The binder covers a mixed surface on a bacterial polymerase nucleotidyl transferase domain-containing protein, where aromatic and aliphatic side chains lie beside serines and acidic residues. All structures and binding effects described here are computed, with none measured.

Target sequence: MAVKTLHTKDEILKLLEENREQIKEFGVSKLGLFGSYAKNEQTEESDMDFLVLFDEGQKNYDNLFHTAEYLESLFGCEVDVLTDKSISSWLKPYIDEHIVYVEFND

Starting nanobody sequence: EVQLVESGGGLVQPGGSLRLSCAASDYTFSRYYAGWYRQAPGKGREFVAAISGDGSAAYADSVKGRFTISRDNSKNTVYLQMNSLRAEDTAVYYCAAQEKPSSPETYWGQGTQVTVSS

The predicted pose of the binder on its target:
Amino acid sequence: MAVKTLHTKDEILKLLEENREQIKEFGVSKLGLFGSYAKNEQTEESDMDFLVLFDEGQKNYDNLFHTAEYLESLFGCEVDVLTDKSISSWLKPYIDEHIVYVEFND
Amino acid sequence: EVQLVESGGGLVQPGGSLRLSCAASDYTFSRYYAGWYRQAPGKGREFVAAISGDGSAAYADSVKGRFTISRDNSKNTVYLQMNSLRAEDTAVYYCAAQEKPSSPETYWGQGTQVTVSS
Repeated sequence: MAVKTLHTKDEILKLLEENREQIKEFGVSKLGLFGSYAKNEQTEESDMDFLVLFDEGQKNYDNLFHTAEYLESLFGCEVDVLTDKSISSWLKPYIDEHIVYVEFND
Repeated sequence: EVQLVESGGGLVQPGGSLRLSCAASDYTFSRYYAGWYRQAPGKGREFVAAISGDGSAAYADSVKGRFTISRDNSKNTVYLQMNSLRAEDTAVYYCAAQEKPSSPETYWGQGTQVTVSS
């Protein structure tokens, strides 16, 4: 049985940059990686967690869904995506502790 | 639906220790984010600690180095080990859980009292 390859924080950031054109197609302006992957504490059981920010007028259910689907395909693991509006206040300190952003607008 | 039951609170002297437990009714709890908030009389809720399903933790600055959050997924339970307790740690401690950061529901326990007094 092959061991699932666990992406490091730096590998994730590099892959996001390498695939920026596709990600921008969904109207995404910025991605924030948080949670265990942002801390390099991930295990085979970890979800990959992203905060997604969209360009003006691009925040909609289709773009959010396609972003999540694309990221899951890109990284080969379960991905959870949320927006500013969906952040639970009780969990925000956890999210903010080590979040790392990749911006797609130069 | 998840029910959370806190236990382990009580009266303790300054410098003492307590271990809080938060037991969940749902066997899928191992995938949940879980954490502790506290509320002292006359004050708002204060973040204490949170832990992901895979065990990655975050802490409020006021408790770093003194409190440790951990989990035992075989028992669907999250713990808060509180050491070097101080009077300002006196509060009702609430367990919280949420399946994913994107999930619409946060589940809360009823709270357990921690009192630090001579």

Numbering runs sequentially along each chain, without an antibody scheme. Target W90 is surrounded by the binder's CDR3 and framework, target Y94 meets CDR1 and CDR2, and target S36, K39, E41 and S46 face CDR2. Mutations are always in the binder. Each variant is made from the running best, initially the starting nanobody, and is carried forward only where stated.

In our computational screen, Y33R+D54E is predicted to weaken binding greatly. Binder Y33, in CDR1, hydrogen-bonds to target D49 and rests against W90, L91 and Y94, while binder D54, in CDR2, hydrogen-bonds to target S36 and S46. The variant cannot be placed reliably. A charge among hydrophobic neighbours and an overlong acid are both plausible causes.

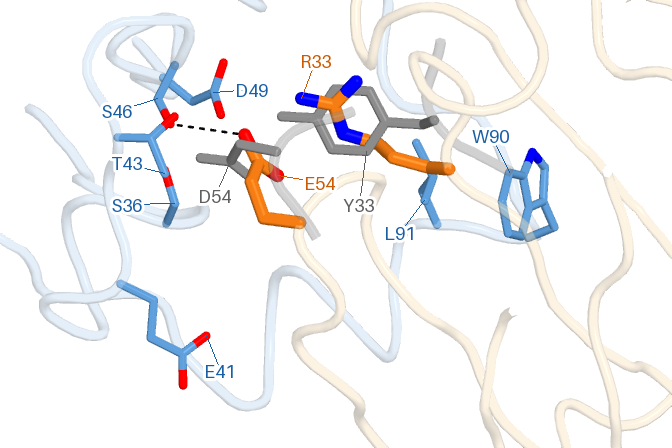
Y33R and D54E near target S36, S46, D49, W90 and L91, with old side chains in gray, new ones in orange and target residues in blue. Only one of the repeated predictions is pictured each time, with dashes for its possible hydrogen bonds; the text follows the consensus of the predictions, so the two can differ.

Y33M+S52I+Q98H appears highly detrimental to predicted binding. It removes the same tyrosine, enlarges a CDR2 serine that grazes target Y94, and replaces the CDR3 glutamine that hydrogen-bonds to target S88 and W90. No dependable binding mode remains to separate the effects.

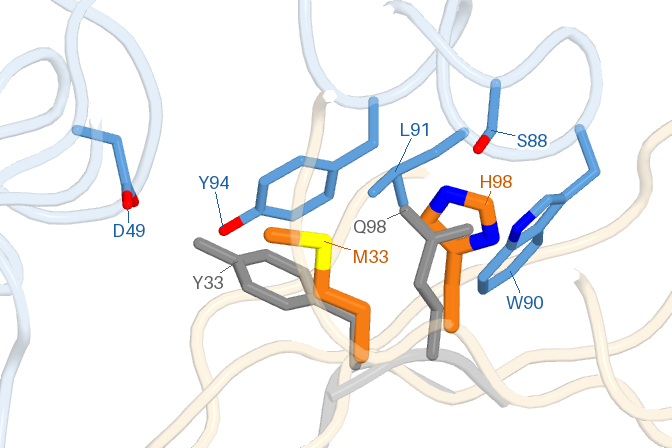
Y33M and Q98H, overlaid on the earlier pose, near target D49, S88, W90, L91 and Y94.

The Q98I+K100R variant's engagement with the target likely fades. Isoleucine still touches target W90 but cannot make glutamine's hydrogen bonds. In CDR3, arginine keeps the lysine's salt bridge to target E78 and adds one to D47, which apparently fails to compensate.

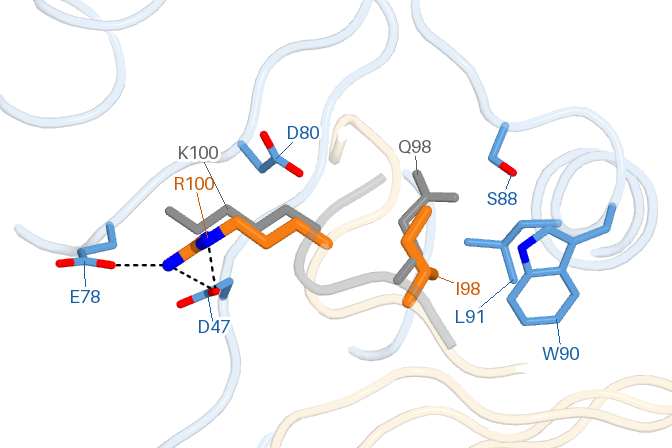
Q98I and K100R near target D47, E78, D80, S88 and W90.

S52D+S56N lowers this binder's predicted affinity. The aspartate gains a salt bridge to target K39 and a hydrogen bond to Y94. However, asparagine drops the serine's hydrogen bond to target K39, and the backbone of binder A57 switches from target K39 to H98. The new bonds may come at the price of disturbing CDR2.

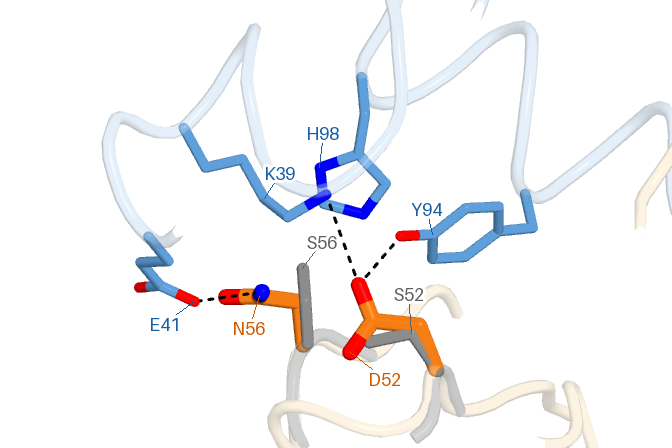
S52D and S56N near target K39, E41, Y94 and H98, with the old binder overlaid on the new pose.

Modelled binding of the target deteriorates after A97V. Either side chain at this CDR3 position only brushes target W90, yet binder Y33 loses contact with target W90, P101 with L91, and the S102 backbone with D80. The branched valine probably nudges its neighbours out of place.

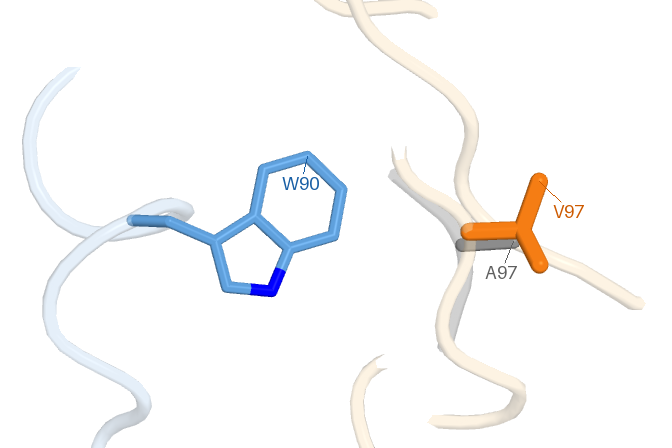
A97V beside target W90.

After Y33I+Y59D, the predicted affinity is higher, and this variant becomes the running best. Isoleucine gives up the hydrogen bond to target D49 and the contact with W90 but stays against L91 and Y94. Binder Q98 now reaches target L91, and binder K100 pairs with target D47. A compact hydrophobic residue may suit this spot, although the CDR2 aspartate lands near the like charge of target E97, and the contacts do not fully explain the gain.

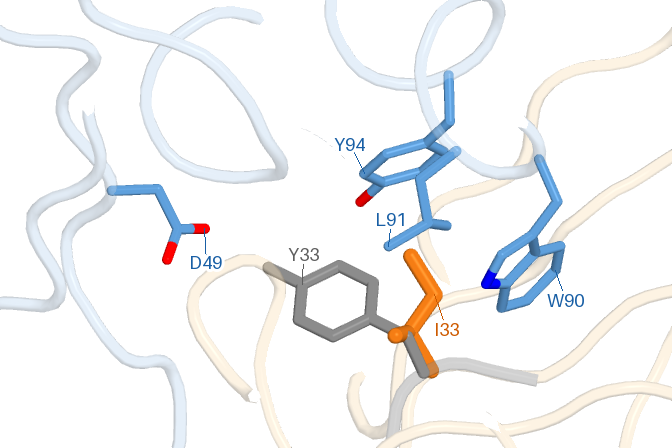
Y33I near target D49, W90, L91 and Y94.

The calculations predict that A58H+K100H weakens binding sharply, leaving no trustworthy pose. Binder A58, in CDR2, lies against target Y94, where an imidazole may not fit. At binder position 100, a mostly neutral histidine is also a poor substitute for lysine in the salt bridge to target D47.

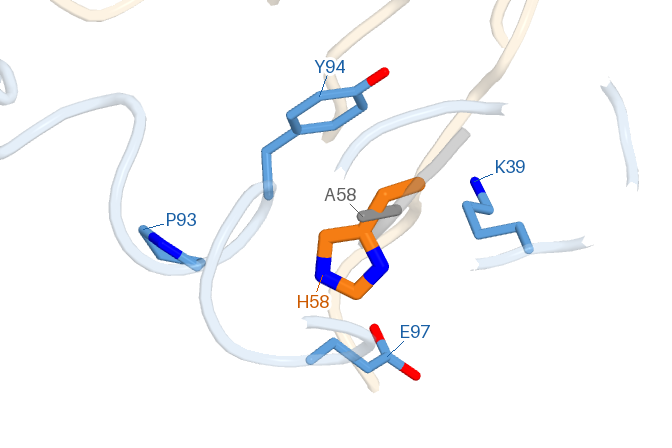
A58H near target K39, P93, Y94 and E97.

T106I appears inconsequential for predicted binding and is not kept. This CDR3 residue loses its hydrogen bond to target W90 but remains against the ring, suggesting that nonpolar contact serves about as well here.

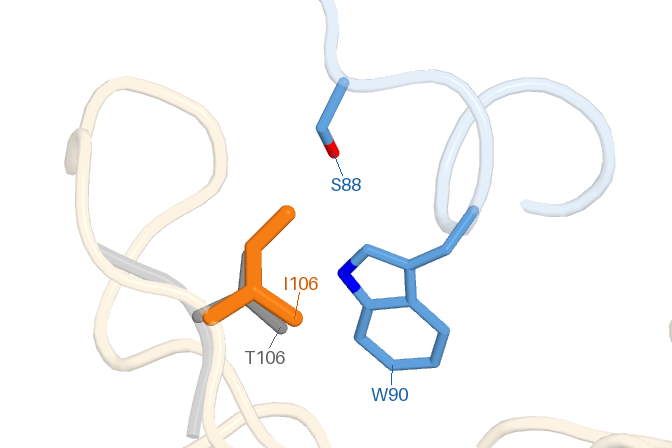
T106I near target S88 and W90.

With G35A+D59G+K100R, engagement with the target likely diminishes. The new CDR1 methyl meets target W90, glycine removes the charge near target E97, and arginine bridges to both target D47 and E78. Each looks attractive, but binder R31 loses its own salt bridge to target E78 and binder Q98 leaves target L91. Arginine may simply be displacing an existing partner.

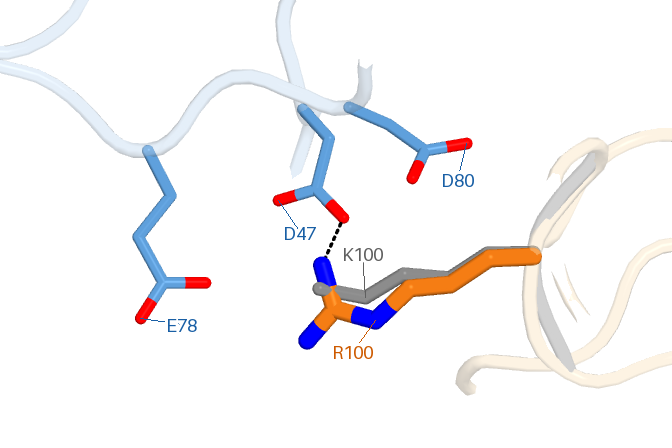
K100R near target D47, E78 and D80.

S52L+S103N brings the computed affinity down. Leucine settles against target Y94 while binder I33 loses that ring, so one contact seems to replace another. The CDR3 asparagine finds no steady partner where serine skimmed target S88, and the salt bridges from binder R31 and K100 disappear.

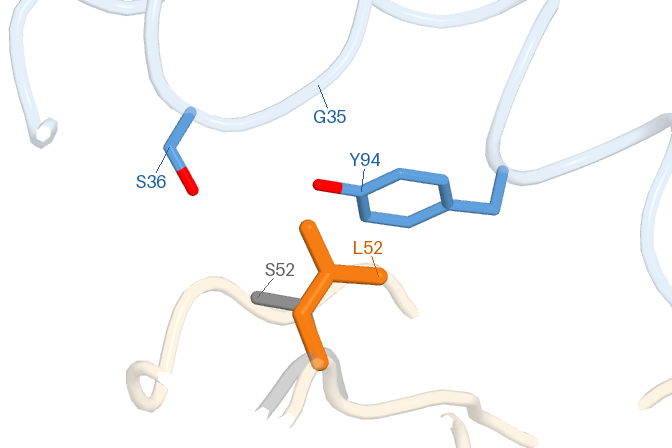
S52L near target G35, S36 and Y94.

Predicted binding deteriorates severely after G35D+D54S+A96S, and the pose becomes uncertain. Binder positions 35 and 96 both adjoin target W90, where polar groups may be costly to bury. Serine at binder position 54 may also be too short to maintain the hydrogen bonds to target S36 and S46.

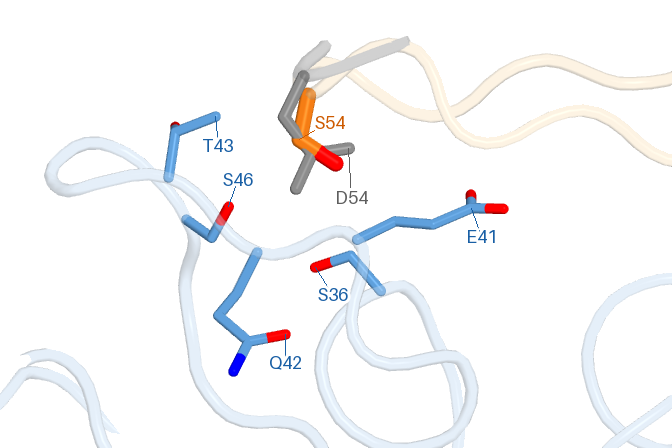
D54S, overlaid on the earlier pose, near target S36, E41, T43 and S46.

After G35N+P101R, the expected affinity is far lower, with no credible placement on the target. Asparagine adds polar bulk beside target W90, and a long cation replaces the CDR3 proline lying against target F34. Either could upset a hydrophobic contact.

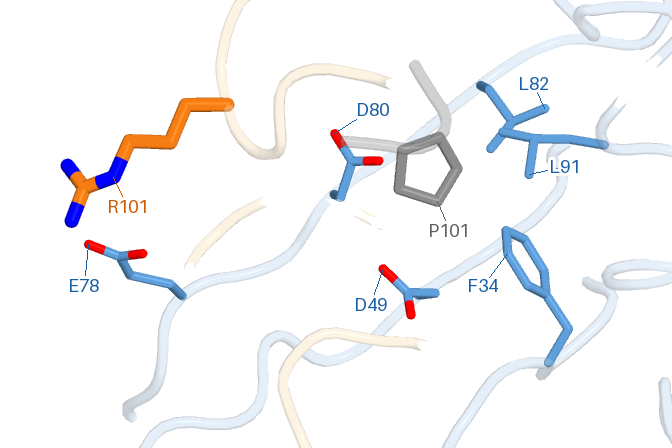
P101R, overlaid on the earlier pose, near target F34, D49, D80, L82 and L91.

In the screen, P101R+S102N is predicted to weaken binding. Arginine trades the contact with target F34 for a salt bridge to D80, while asparagine loses the serine's hydrogen bonds to target D80 and its contact with L82. A pose survives here, which hints that G35N contributes to the previous variant's larger loss.

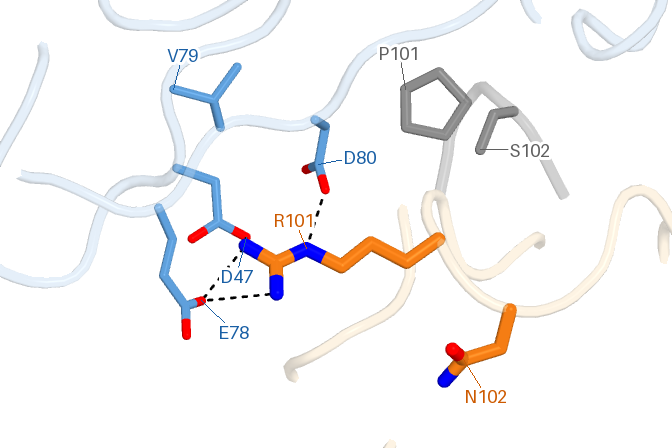
P101R and S102N near target D47, E78 and D80, with the old binder overlaid on the new pose.

A96P appears beneficial to predicted binding and joins the running best. Like alanine, proline lies against target W90, and now binder I33 also reaches that ring while binder A58 meets target E97. The proline may offer more nonpolar surface and stiffen the base of CDR3, outweighing the lost salt bridge from binder R31.

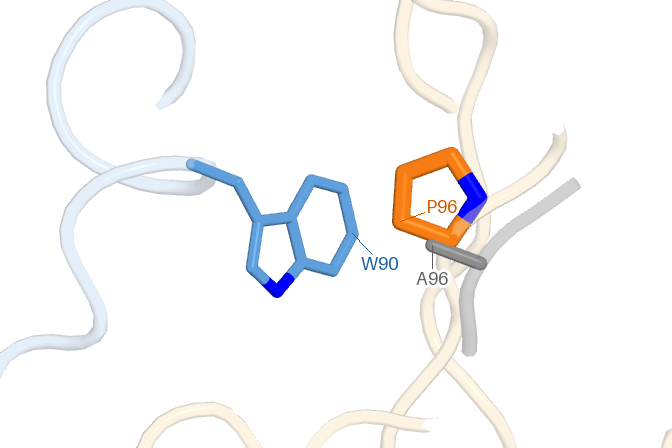
A96P beside target W90.

The A58G+P101W+S102D variant's engagement with the target likely intensifies, making it the running best. Where proline touches only target F34 and L82, tryptophan also reaches G35, D49, L91, Y94 and I95. It hydrogen-bonds to target D49, and its backbone bonds to target S88, as does that of binder S103. The aspartate leaves target D80 and lies against L82 and S86, while glycine loosens the contact with target Y94 and E97. Filling a hydrophobic pocket is the likeliest source of the gain, though the tryptophan is not tested alone.

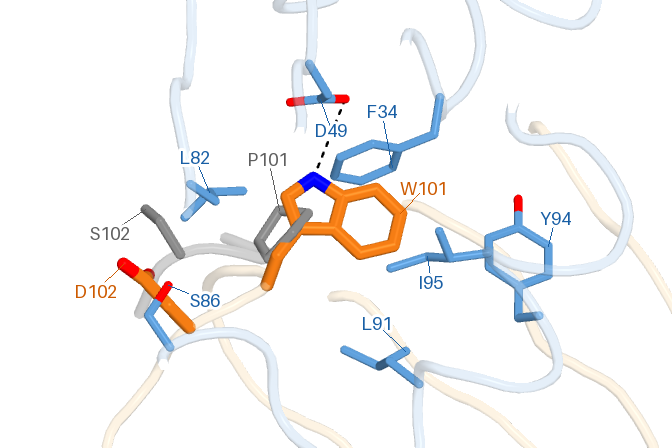
P101W and S102D near target F34, D49, L82, S86, L91, Y94 and I95.

A57G+D59E raises predicted affinity, and both mutations are carried forward. The backbone at binder position 57 now hydrogen-bonds to target E41 as well as K39, although binder S56 gives up bonds to target K39 and Y94. Glutamate has no steady target contact, where aspartate grazes E97. Glycine's flexibility may help CDR2 settle against this polar edge.

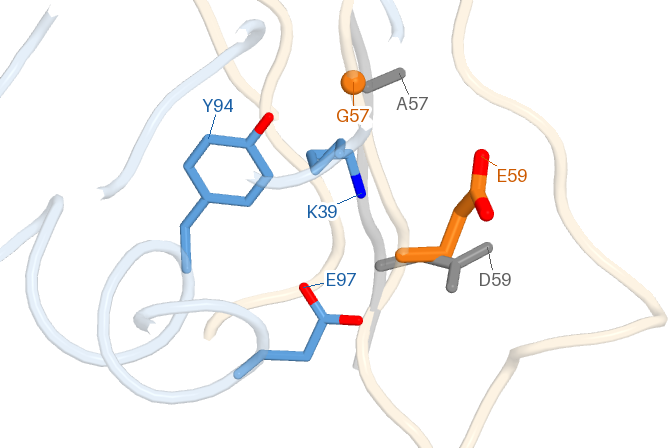
A57G and D59E near target K39, Y94 and E97.

Computed binding falls steeply after P96A+W101P, with no reliable pose. The pair removes the proline beside target W90 and the indole that fills the pocket around target F34 and L91. Both replacements are the starting residues, so the other accumulated mutations may have come to depend on these contacts.

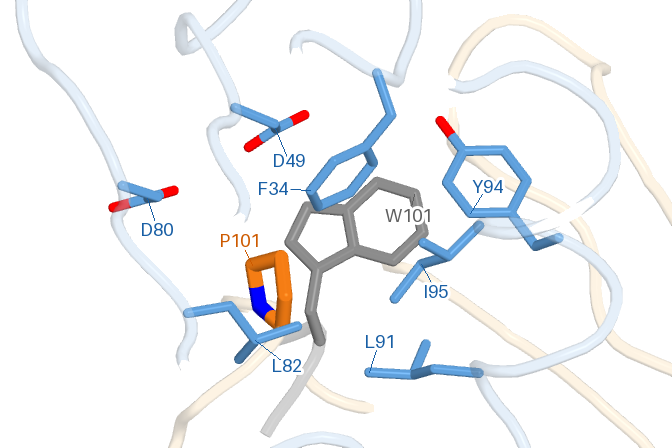
W101P near target F34, D49, L82, L91, Y94 and I95.

After D54N+G58W+A97F, the predicted affinity is much lower and the binding mode unresolved. Asparagine removes the charge from the group bonded to target S36 and S46. Large rings also replace small residues near target Y94 and W90, and crowding at binder position 97 would agree with the valine result.

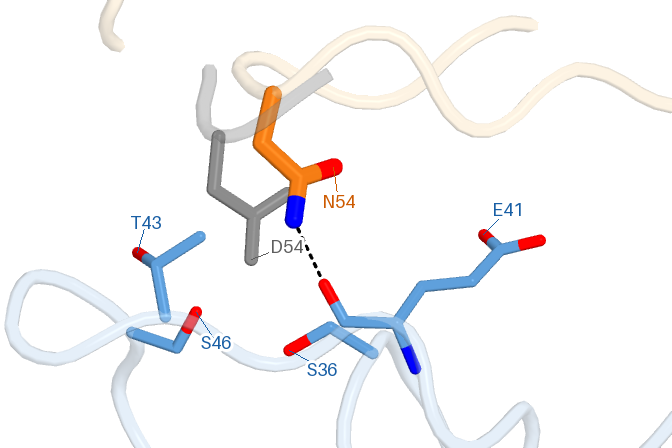
D54N near target S36, E41, T43 and S46.

The best design overall carries Y33I+A57G+A58G+Y59E+A96P+P101W+S102D. It is predicted to bind far better than the starting nanobody, through a confidently modelled interface.

Final nanobody sequence: EVQLVESGGGLVQPGGSLRLSCAASDYTFSRYIAGWYRQAPGKGREFVAAISGDGSGGEADSVKGRFTISRDNSKNTVYLQMNSLRAEDTAVYYCPAQEKWDSPETYWGQGTQVTVSS

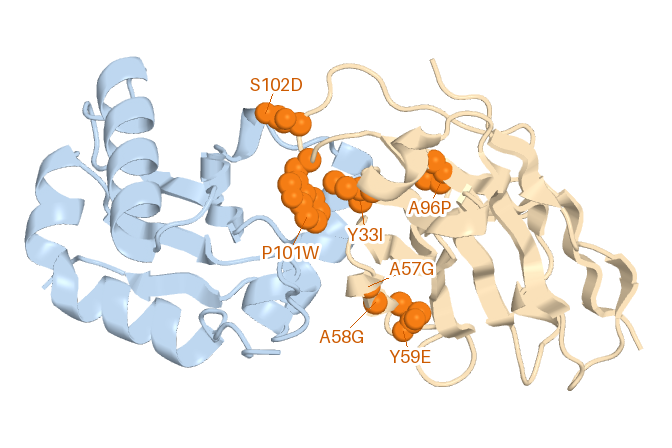
The final complex, with the target in pale blue, the binder in pale orange and side chains that differ from the start as orange spheres.

The predictions favor a binder that encloses target W90 and fills the neighbouring hydrophobic pocket. Binder Y37, P96, Q98 and T106 surround that ring, with proline preferred to alanine at 96 and either threonine or isoleucine acceptable at 106. Tryptophan at binder position 101 supplies both bulk for the pocket and a hydrogen bond to target D49. Binder I33 covers target L91, and F47 and A50 cover target Y94. Along the polar edge, the favored arrangement has binder D54 bonded to target S36 and S46, S56 to E41, and the G57 backbone to K39 and E41.

The predictions discourage added bulk at binder position 97. Larger residues at 35, 52 and 58, and replacements of D54 or Q98, also accompany losses, though only in combination with other mutations. Extra salt bridges from binder positions 52, 100 and 101 bring no net gain in the variants that form them, so close nonpolar fit and backbone hydrogen bonds look more valuable on this surface than added charge.